Mutations in a nanobody designed against a Moorella 8-oxo-dGTP diphosphatase

Target, 8-oxo-dGTP diphosphatase from an unclassified Moorella (possibly a single domain): MSTSDTQNPKPPTLVTAGVIFNEGKVLIAQRKKGDRLAGKWEFPGGKVEPKEKPKDCLIRELKEELGIEVEVIDIFHAFTYQYPWGKMQFIAYLARLTPASREPEAIECEDYRWVPIKDLPEYDFVPADWEIVGELLKLIAIH

Starting binder, a 112-residue nanobody (VHH): EVQLVESGGGLVQAGGSLRLSCVASGISIKGNALAWYRQPPGNERDWVATIVDGTANYADSVKGRFTVSRDNAKNTLYLQMNSLEPEDTATYYCWDFTERIWGQGTLVTVSS

Predicted starting complex, target first:
């Protein structure tokens, strides 16, 4: 970055996450050993690359991490989160497996689970993804 | 040359309304994730709203008061701001996540 570029604030990092339902359960993945926040759970997704549209990013990341094919339905939740290493703009998409998709496989993650919404609080999520858990819990709120 | 140009800022009384525009040139905004951010005086730039296709999401501080929309034919992103409060005073910027560019900003001042 040149000195002339310092008058422009650094762009936020856009991160996608998939809220993927199958038979009443939602898909979560465990971060690999060696990754930042290793061993914690997350809704699978990743950083949007240059010139990449957000929906395409989610589809690409899910194939890379879990070997699945998804249809993006809508935005579920959007929010910002401040980590020590940077500010992130999250877009959590509602998605579903296409009929052609295979079952998930832990390719670029440590593990995966299909979890009922009510059980999500039992998992040690990465800090930002608690925003998504909170929104999901509202869907099943007793009231 | 790819540019985003904001306009429509100004001085407005609390409780008032203002409509901001962000015109893109050199690119098509269709299919891109677009956002409004704002930078209050002396503070960091904060997220206001994101729109992807026809779906929008908002920061809690602006929900129910602000509406983001897009007109792909005019290559323009809009922010309708209603029930303005002094805390909404900021320079407002549009951002294109696909092209990774900011506009120059437009100043909104809300007086009590």
């Amino acid at each position: 970055m040149s000195t002339s570029d310092t008058q422009n604030p650094k762009p936020p990092t856009l991160v996608t996450a998939g809220v993927i339902f199958n038979e009443g359960k939602v898909l979560i993945a465990q971060r690999k050993k060696g990754d930042r926040l290793a061993g914690k759970w997350e809704f699978p997704g990743g950083k949007v690359e240059p010139k990449e549209k957000p929906k395409d990013c989610l589809i690409r990341e899910l194939k890379e991490e879990l070997g699945i094919e998804v249809e993006v339905i809508d935005i579920f939740h959007a929010f910002t989160y401040q980590y020590p290493w940077g500010k992130m703009q999250f877009i959590a998409y509602l998605a579903r497996l296409t009929p052609a998709s295979r079952e998930p496989e832990a390719i670029e993650c440590e593990d995966y689970r299909w979890v009922p919404i009510k059980d999500l609080p039992e998992y040690d999520f990465v800090p930002a993804d608690w925003e998504i858990v909170g929104e999901l819990l509202k869907l099943i709120a007793i009231h | 040359e790819v540019q985003l140009v904001e306009s429509g800022g100004g001085l407005v009384q609390a409780g008032g309304s203002l409509r901001l525009s962000c015109v893109a040139s050199g690119i098509s905004i269709k299919g891109n994730a677009l956002a409004w951010y704002r930078q209050p005086p002396g503070n960091e730039r904060d997220w206001v709203a994101t729109i992807v296709d026809g779906t929008a999401n908002y920061a809690d501080s602006v929900k129910g008061r602000f509406t983001v929309s897009r007109d792909n034919a005019k290559n323009t992103l809009y922010l309708q701001m209603n029930s303005l409060e002094p805390e909404d005073t900021a320079t407002y910027y549009c951002w294109d996540f696909t092209e990774r560019i900011w506009g120059q900003g437009t100043l909104v001042t809300v007086s009590s």

The site comprised the target's loop at Pro11 and Pro12, a charged stretch from Val48 to Lys55 running from loop into helix, and a strand surface including Leu14, Ile75, Ala78, Gln89 and Ile91. Initially, the binder's CDR1 lay against target Lys53 and Pro54, and CDR2 against Lys55, Ile75 and Ala78. CDR3 and several framework residues covered the prolines, the area around Gln89 and the charged loop.

All structures and binding effects described here were computed, and none was measured. Numbering is sequential along each chain and follows no antibody scheme. Residues belong to the binder unless identified as the target's.

Mutant 1. Val52Tyr was expected to weaken the complex, and the starting design was retained. Val52, in CDR2, had packed against target Ile75. With tyrosine there, the binder could not be placed reliably. The larger ring may have been hard to accommodate in this loop, although no contacts were available to confirm that.

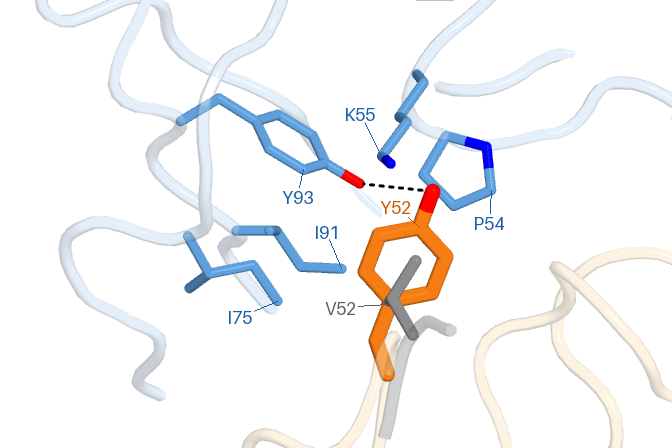
Val52Tyr near target Pro54, Ile75 and Ile91, with the old side chain gray, the new one orange and target residues blue. These views use one predicted model apiece and draw its polar contacts as dashes; the text follows the consensus of the predictions, so the two can differ.

Mutant 2. Grafting Val52Tyr+Gly54Ser onto the starting design greatly improved its predicted grip, making this the best design so far. The binder shifted, and Tyr52 reached target Leu14, Ala78 and Ile91 as well as Ile75, a nonpolar patch suited to an aromatic ring. Thr98 gained packing and a hydrogen bond with target Glu52, the bond going to its backbone, while hydrogen bonds to target Asp74, Lys87 and Gln89 were lost. Neither glycine nor serine at position 54 made a steady contact. Since tyrosine alone had been unfavorable, serine perhaps helped indirectly by shaping CDR2.

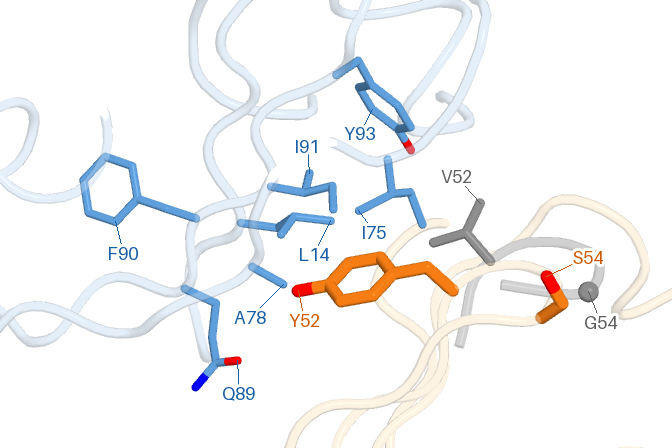
Val52Tyr+Gly54Ser with target Leu14, Ile75, Ala78 and Ile91.

Mutant 3. Lys30Pro+Tyr52Arg was predicted to weaken binding sharply and was discarded. Lys30, in CDR1, had formed a backbone hydrogen bond to target Lys53, and Tyr52 had covered the nonpolar patch. The mutant had no dependable binding orientation. Proline restricts the backbone and arginine brings charge to a hydrophobic surface, so either could have been responsible.

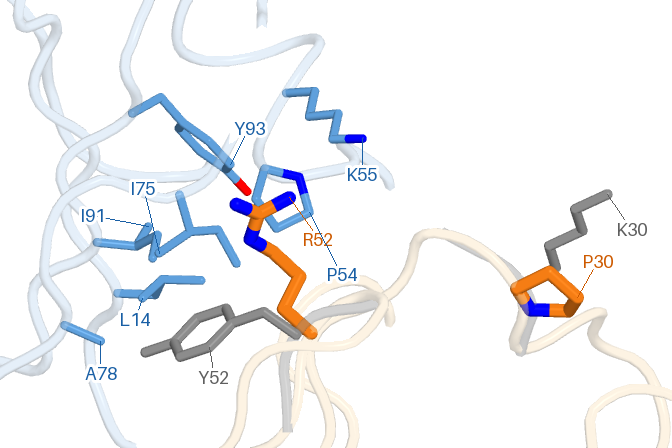
Lys30Pro+Tyr52Arg laid onto the earlier design's pose, with target Leu14, Pro54, Ile75 and Ile91.

Mutant 4. The computation for Ala56Gly gave much weaker binding, and the best design so far stood. Ala56, in CDR2, had no steady contact with the target, yet the glycine mutant could not be positioned with confidence. The contacts did not explain this; an effect on loop conformation was one possibility.

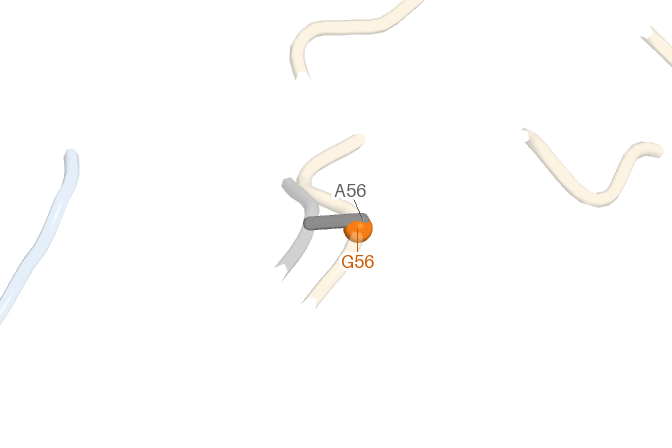
Ala56Gly laid onto the earlier design's pose, with no target residue near enough to be drawn.

Mutant 5. The Trp95Ile+Thr98Asn mutant was predicted to bind far less strongly than the best design so far and was dropped. In CDR3, Trp95 had rested on target Pro11 and Pro12, while Thr98 had packed against target Lys51 and Glu52 and hydrogen-bonded to both backbones. No reliable complex emerged. Isoleucine lacks the flat face that suits proline rings, and asparagine places its polar atoms differently from threonine, but their effects were not separated.

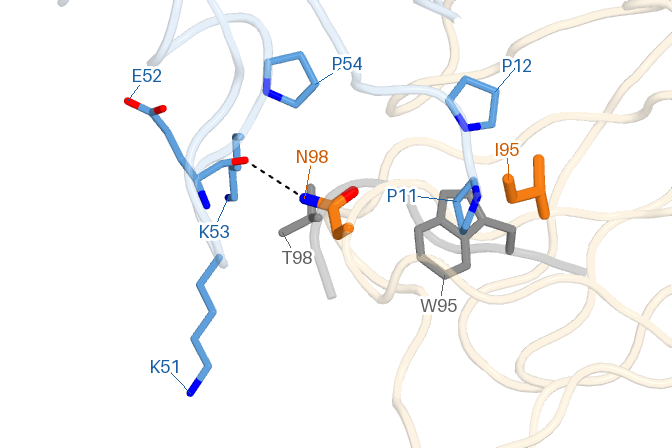
Trp95Ile+Thr98Asn with target Pro11, Pro12, Lys51 and Glu52.

Mutant 6. Glu99Arg+Arg100Glu was expected to weaken the complex greatly and was not kept. Glu99 had formed a salt bridge with target Lys51, and Arg100 had lain against target Pro50. After the exchange, the binder's placement was uncertain. Net charge was unchanged, which suggested that the location of the charges mattered; arginine at position 99 could repel target Lys51.

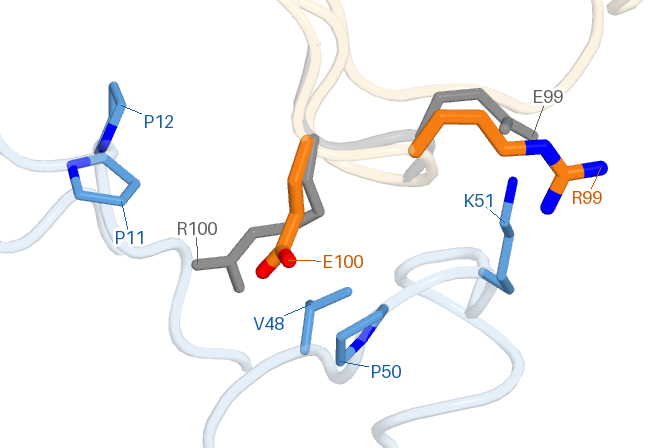
Glu99Arg+Arg100Glu laid onto the earlier design's pose, with target Val48, Pro50 and Lys51.

Mutant 7. Adding Gly31Val+Asp53Gly loosened the predicted grip considerably, and the pair was set aside. Gly31, in CDR1, had only grazed target Lys53 and Pro54, whereas Asp53, in CDR2, had formed a salt bridge with target Lys55. The mutant yielded no trustworthy arrangement. Removing the carboxylate and adding a branched side chain to CDR1 were both plausible causes.

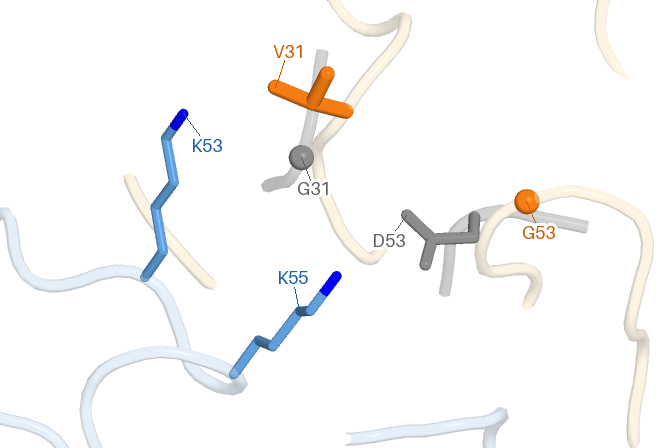
Gly31Val+Asp53Gly with target Lys53 and Lys55.

Mutant 8. Tyr52Asn greatly weakened predicted binding, so tyrosine stayed. Its ring had spanned target Leu14, Ile75, Ala78 and Ile91, and with asparagine no convincing complex was obtained. A short polar amide was probably a poor cover for this patch. The single substitution showed that the design containing Ser54 also depended on its tyrosine.

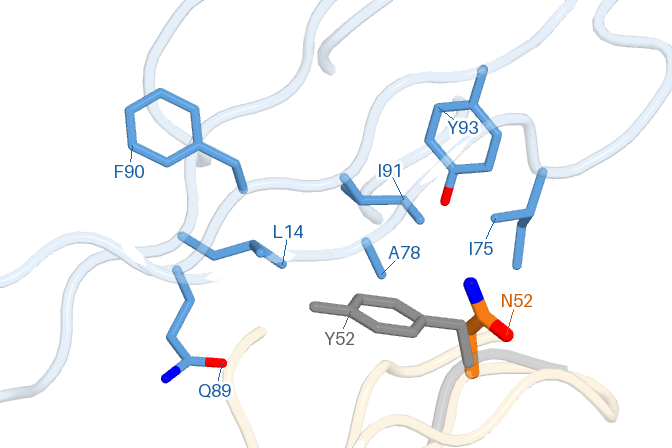
Tyr52Asn laid onto the earlier design's pose, with target Leu14, Ile75, Ala78 and Ile91.

Mutant 9. Tighter binding was computed for Lys30Glu+Thr55Val, which became the best design so far. Glu30 preserved the backbone hydrogen bond to target Lys53, and Val55 packed against target Ile75 as threonine had. With these contacts unchanged, any explanation was tentative. Glutamate may have complemented the target's nearby lysines, and valine offered a fully nonpolar partner for isoleucine. Neither mutation was tested alone.

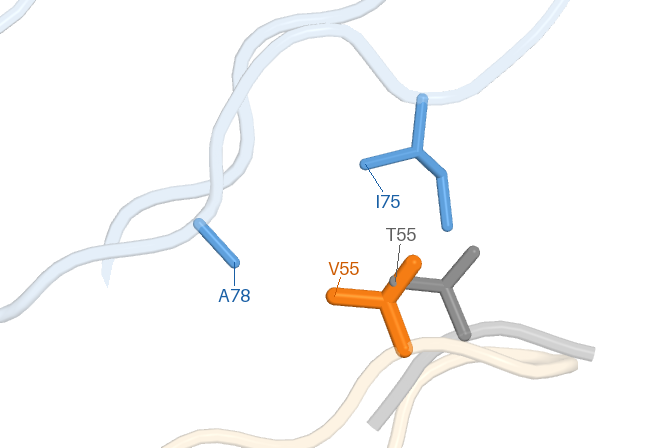
Thr55Val with target Ile75 and Ala78.

Mutant 10. In the model, Thr98Phe+Arg100Gln bound much less strongly than the best design so far, and it was not adopted. Phe98 kept the backbone pairing with target Lys51 and extended its packing to target Lys53, but lost the hydrogen bond to the target's Glu52 backbone. Gln100 still touched target Pro50 but lacked the bond that Arg100 had made to the target's Val48 backbone. Tyr52 and Phe97 also lost contact with target Leu14 and Thr13, respectively. Gains by Asn57 at target Ala78 and Trp102 at target Pro9 apparently did not compensate.

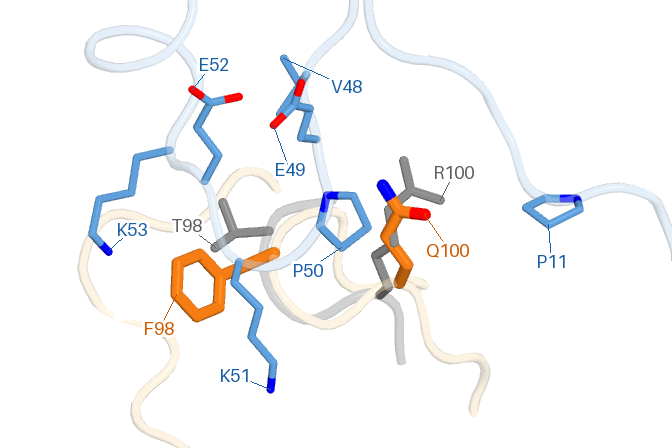
Thr98Phe+Arg100Gln with target Val48, Pro50, Lys51, Glu52 and Lys53.

Mutant 11. Gly31Lys+Phe97Met was expected to leave the complex far weaker and was discarded. Phe97, in CDR3, had packed against target Pro12, Thr13, Leu14 and Gln89. The binder moved, leaving Met97 on target Gln89 and Ile91, and Lys31 only brushing target Asp74 and Ile75. Glu30 and Asn32 lost their hydrogen bonds to target Lys53, and Trp47 its packing on target Gln89. New polar contacts between the framework and target Thr80, Lys87 and Gln89 seemingly could not offset these losses, for which either mutation might have been responsible.

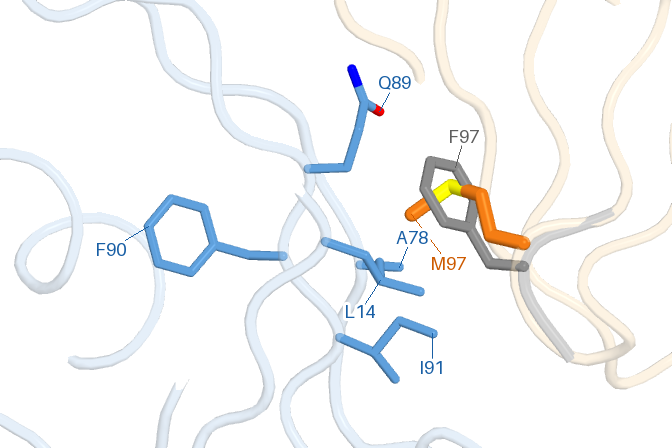
Phe97Met, with the old binder laid onto the new pose, beside target Leu14, Gln89 and Ile91.

Mutant 12. Introducing Phe97Trp severely loosened the predicted grip, and phenylalanine was retained. Phe97 had sat among target Pro12, Thr13, Leu14 and Gln89, whereas the tryptophan mutant could not be located confidently on the target. Aromatic character was evidently insufficient, and the larger indole may have fitted this space less well.

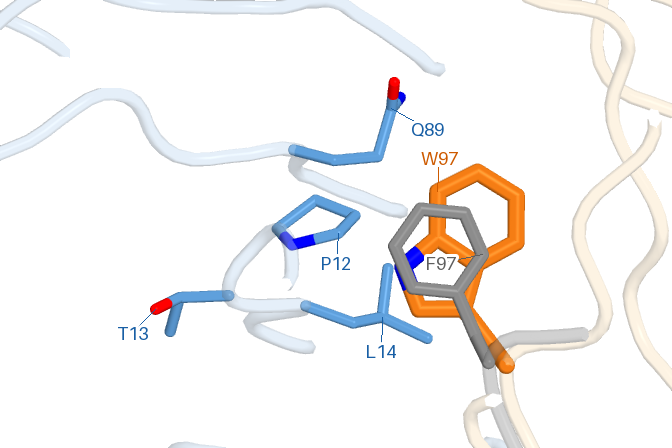
Phe97Trp with target Pro12, Thr13, Leu14 and Gln89.

Mutant 13. Thr98Lys was predicted to weaken binding greatly and was not carried forward. Threonine had fitted against the target's Lys51 and Glu52, bonding to their backbones; lysine gave no reliable binding geometry. Its long side chain probably could not reproduce that close fit, and it brought a positive charge toward target Lys51 and Lys53.

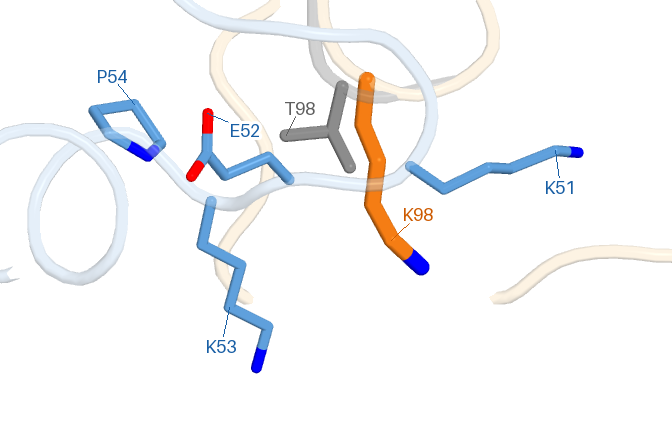
Thr98Lys with target Lys51, Glu52, Lys53 and Pro54.

Mutant 14. Computed binding for Phe97Trp+Thr98Val was much weaker, leaving the best design so far unchanged. Trp97 touched the same target residues as phenylalanine had, so the ring could be accommodated here, though without evident benefit. Val98 kept the backbone pairing with target Lys51 but traded its packing and hydrogen bond at target Glu52 for packing on target Lys53. Asn32 also lost its hydrogen bond to target Lys53. Weaker attachment to the charged loop plausibly contributed.

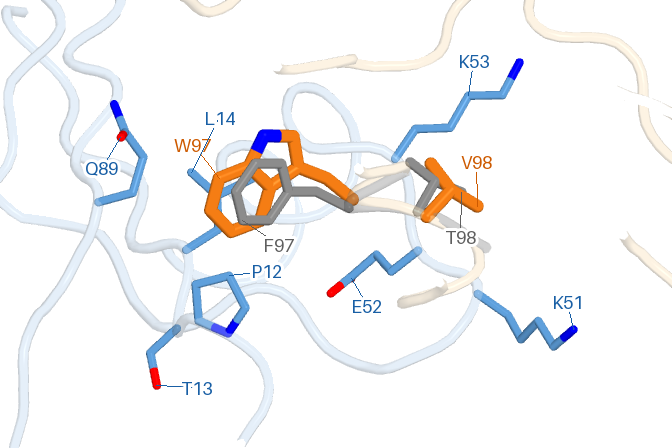
Phe97Trp+Thr98Val with target Pro12, Leu14, Lys51, Glu52 and Gln89.

Mutant 15. Asp53Asn+Phe97Ser was predicted to bind far less strongly than the best design so far and was dropped. Asp53 had paired with target Lys55, and Phe97 had filled the space beside target Leu14. The mutant's position on the target remained unresolved. Neutral asparagine cannot form a salt bridge and serine offers little packing surface, so either loss may have mattered.

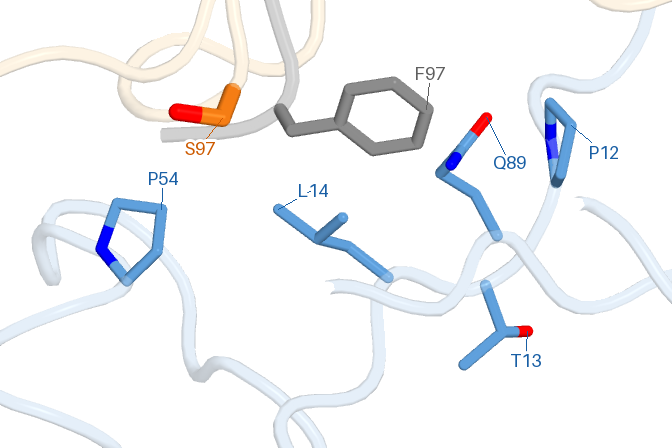
Phe97Ser with target Pro12, Thr13, Leu14 and Gln89.

Mutant 16. Thr98Val was expected to weaken the complex, though less severely than when paired with Phe97Trp, and threonine was kept. Valine maintained the backbone pairing with target Lys51 and packed against target Lys51, Glu52 and now Lys53. The hydrogen bond to the target's Glu52 backbone disappeared. Because valine resembles threonine in shape but lacks its hydroxyl, this comparison pointed to the hydroxyl as useful.

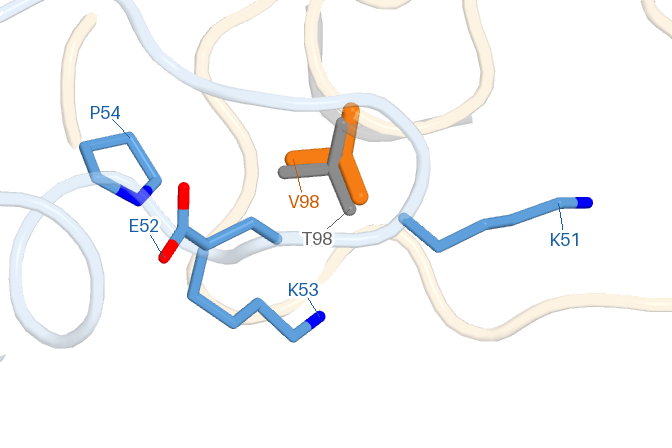
Thr98Val with target Lys51, Glu52, Lys53 and Pro54.

Mutant 17. Grafting Gly31Ser onto the best design so far greatly loosened its predicted grip, and glycine remained. Both residues made only marginal contact with target Lys53 and Pro54. Arg45 gained packing on target Pro9, and Phe97 lost contact with target Thr13. These small changes did not explain so large an effect. CDR1 may have needed a backbone conformation most accessible to glycine, consistent with the valine and lysine mutants.

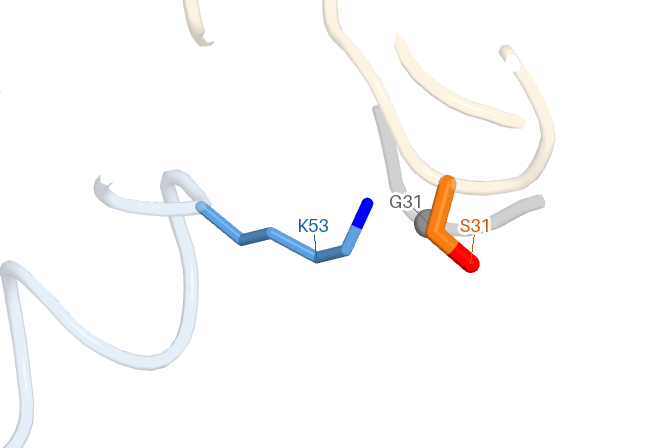
Gly31Ser with target Lys53.

Mutant 18. Ala56Gly improved predicted binding and was carried forward. Neither residue touched the target steadily, but neighboring Asn57 gained packing against target Ala78, perhaps through a small adjustment of CDR2. The same mutation had been strongly unfavorable in mutant 4, before Lys30Glu+Thr55Val was present. Its effect therefore appeared to depend on context, possibly on the adjacent Val55, although the contacts did not establish why.

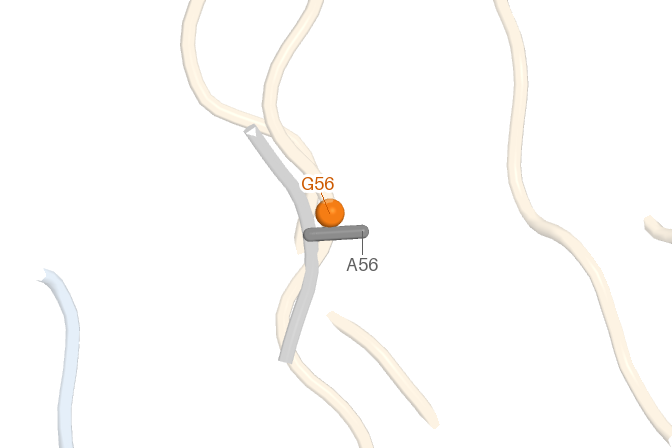
Ala56Gly, with no target residue close enough to be drawn.

The best design overall was mutant 18, carrying Lys30Glu+Val52Tyr+Gly54Ser+Thr55Val+Ala56Gly. It was predicted to bind far more strongly than the starting design, and its interface was modelled with confidence.

Final binder: EVQLVESGGGLVQAGGSLRLSCVASGISIEGNALAWYRQPPGNERDWVATIYDSVGNYADSVKGRFTVSRDNAKNTLYLQMNSLEPEDTATYYCWDFTERIWGQGTLVTVSS

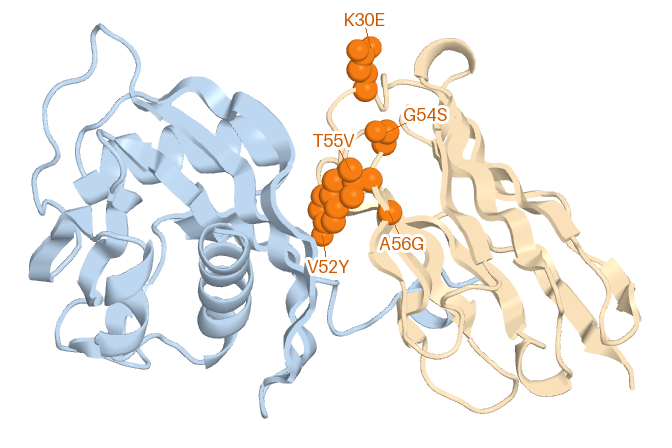
The whole final complex, with the target pale blue, the binder pale orange and side chains that differ from the start shown as orange spheres.

The predictions favored two aromatic anchors on the target's strand surface: Tyr52 against target Leu14, Ala78 and Ile91, and Phe97 against target Pro12, Thr13, Leu14 and Gln89. Tyrosine was beneficial only when accompanied by Ser54, and Gly56 only after Glu30 and Val55 were in place, so CDR2 was best considered as a unit. Val55 covered target Ile75, and Trp95 lay on target Pro11 and Pro12. Framework residues Tyr37, Trp47 and Trp102 added aromatic packing but were never varied.

Along the target's charged stretch, the predictions favored a small hydroxyl-bearing residue, Thr98, bonded to the backbone of target Lys51 and Glu52. The preferred designs also kept acidic Glu99 and Asp53 opposite target Lys51 and Lys55, Arg100 on target Pro50, and hydrogen bonds from Glu30 and Asn32 to target Lys53. The evidence for positions 53, 95, 99 and 100 came only from paired mutations. Changes to avoid, by these predictions, were a short polar or charged residue at position 52, replacement of Phe97 even by tryptophan, loss of the Thr98 hydroxyl, exchange of the charges at positions 99 and 100, and addition of a side chain at Gly31.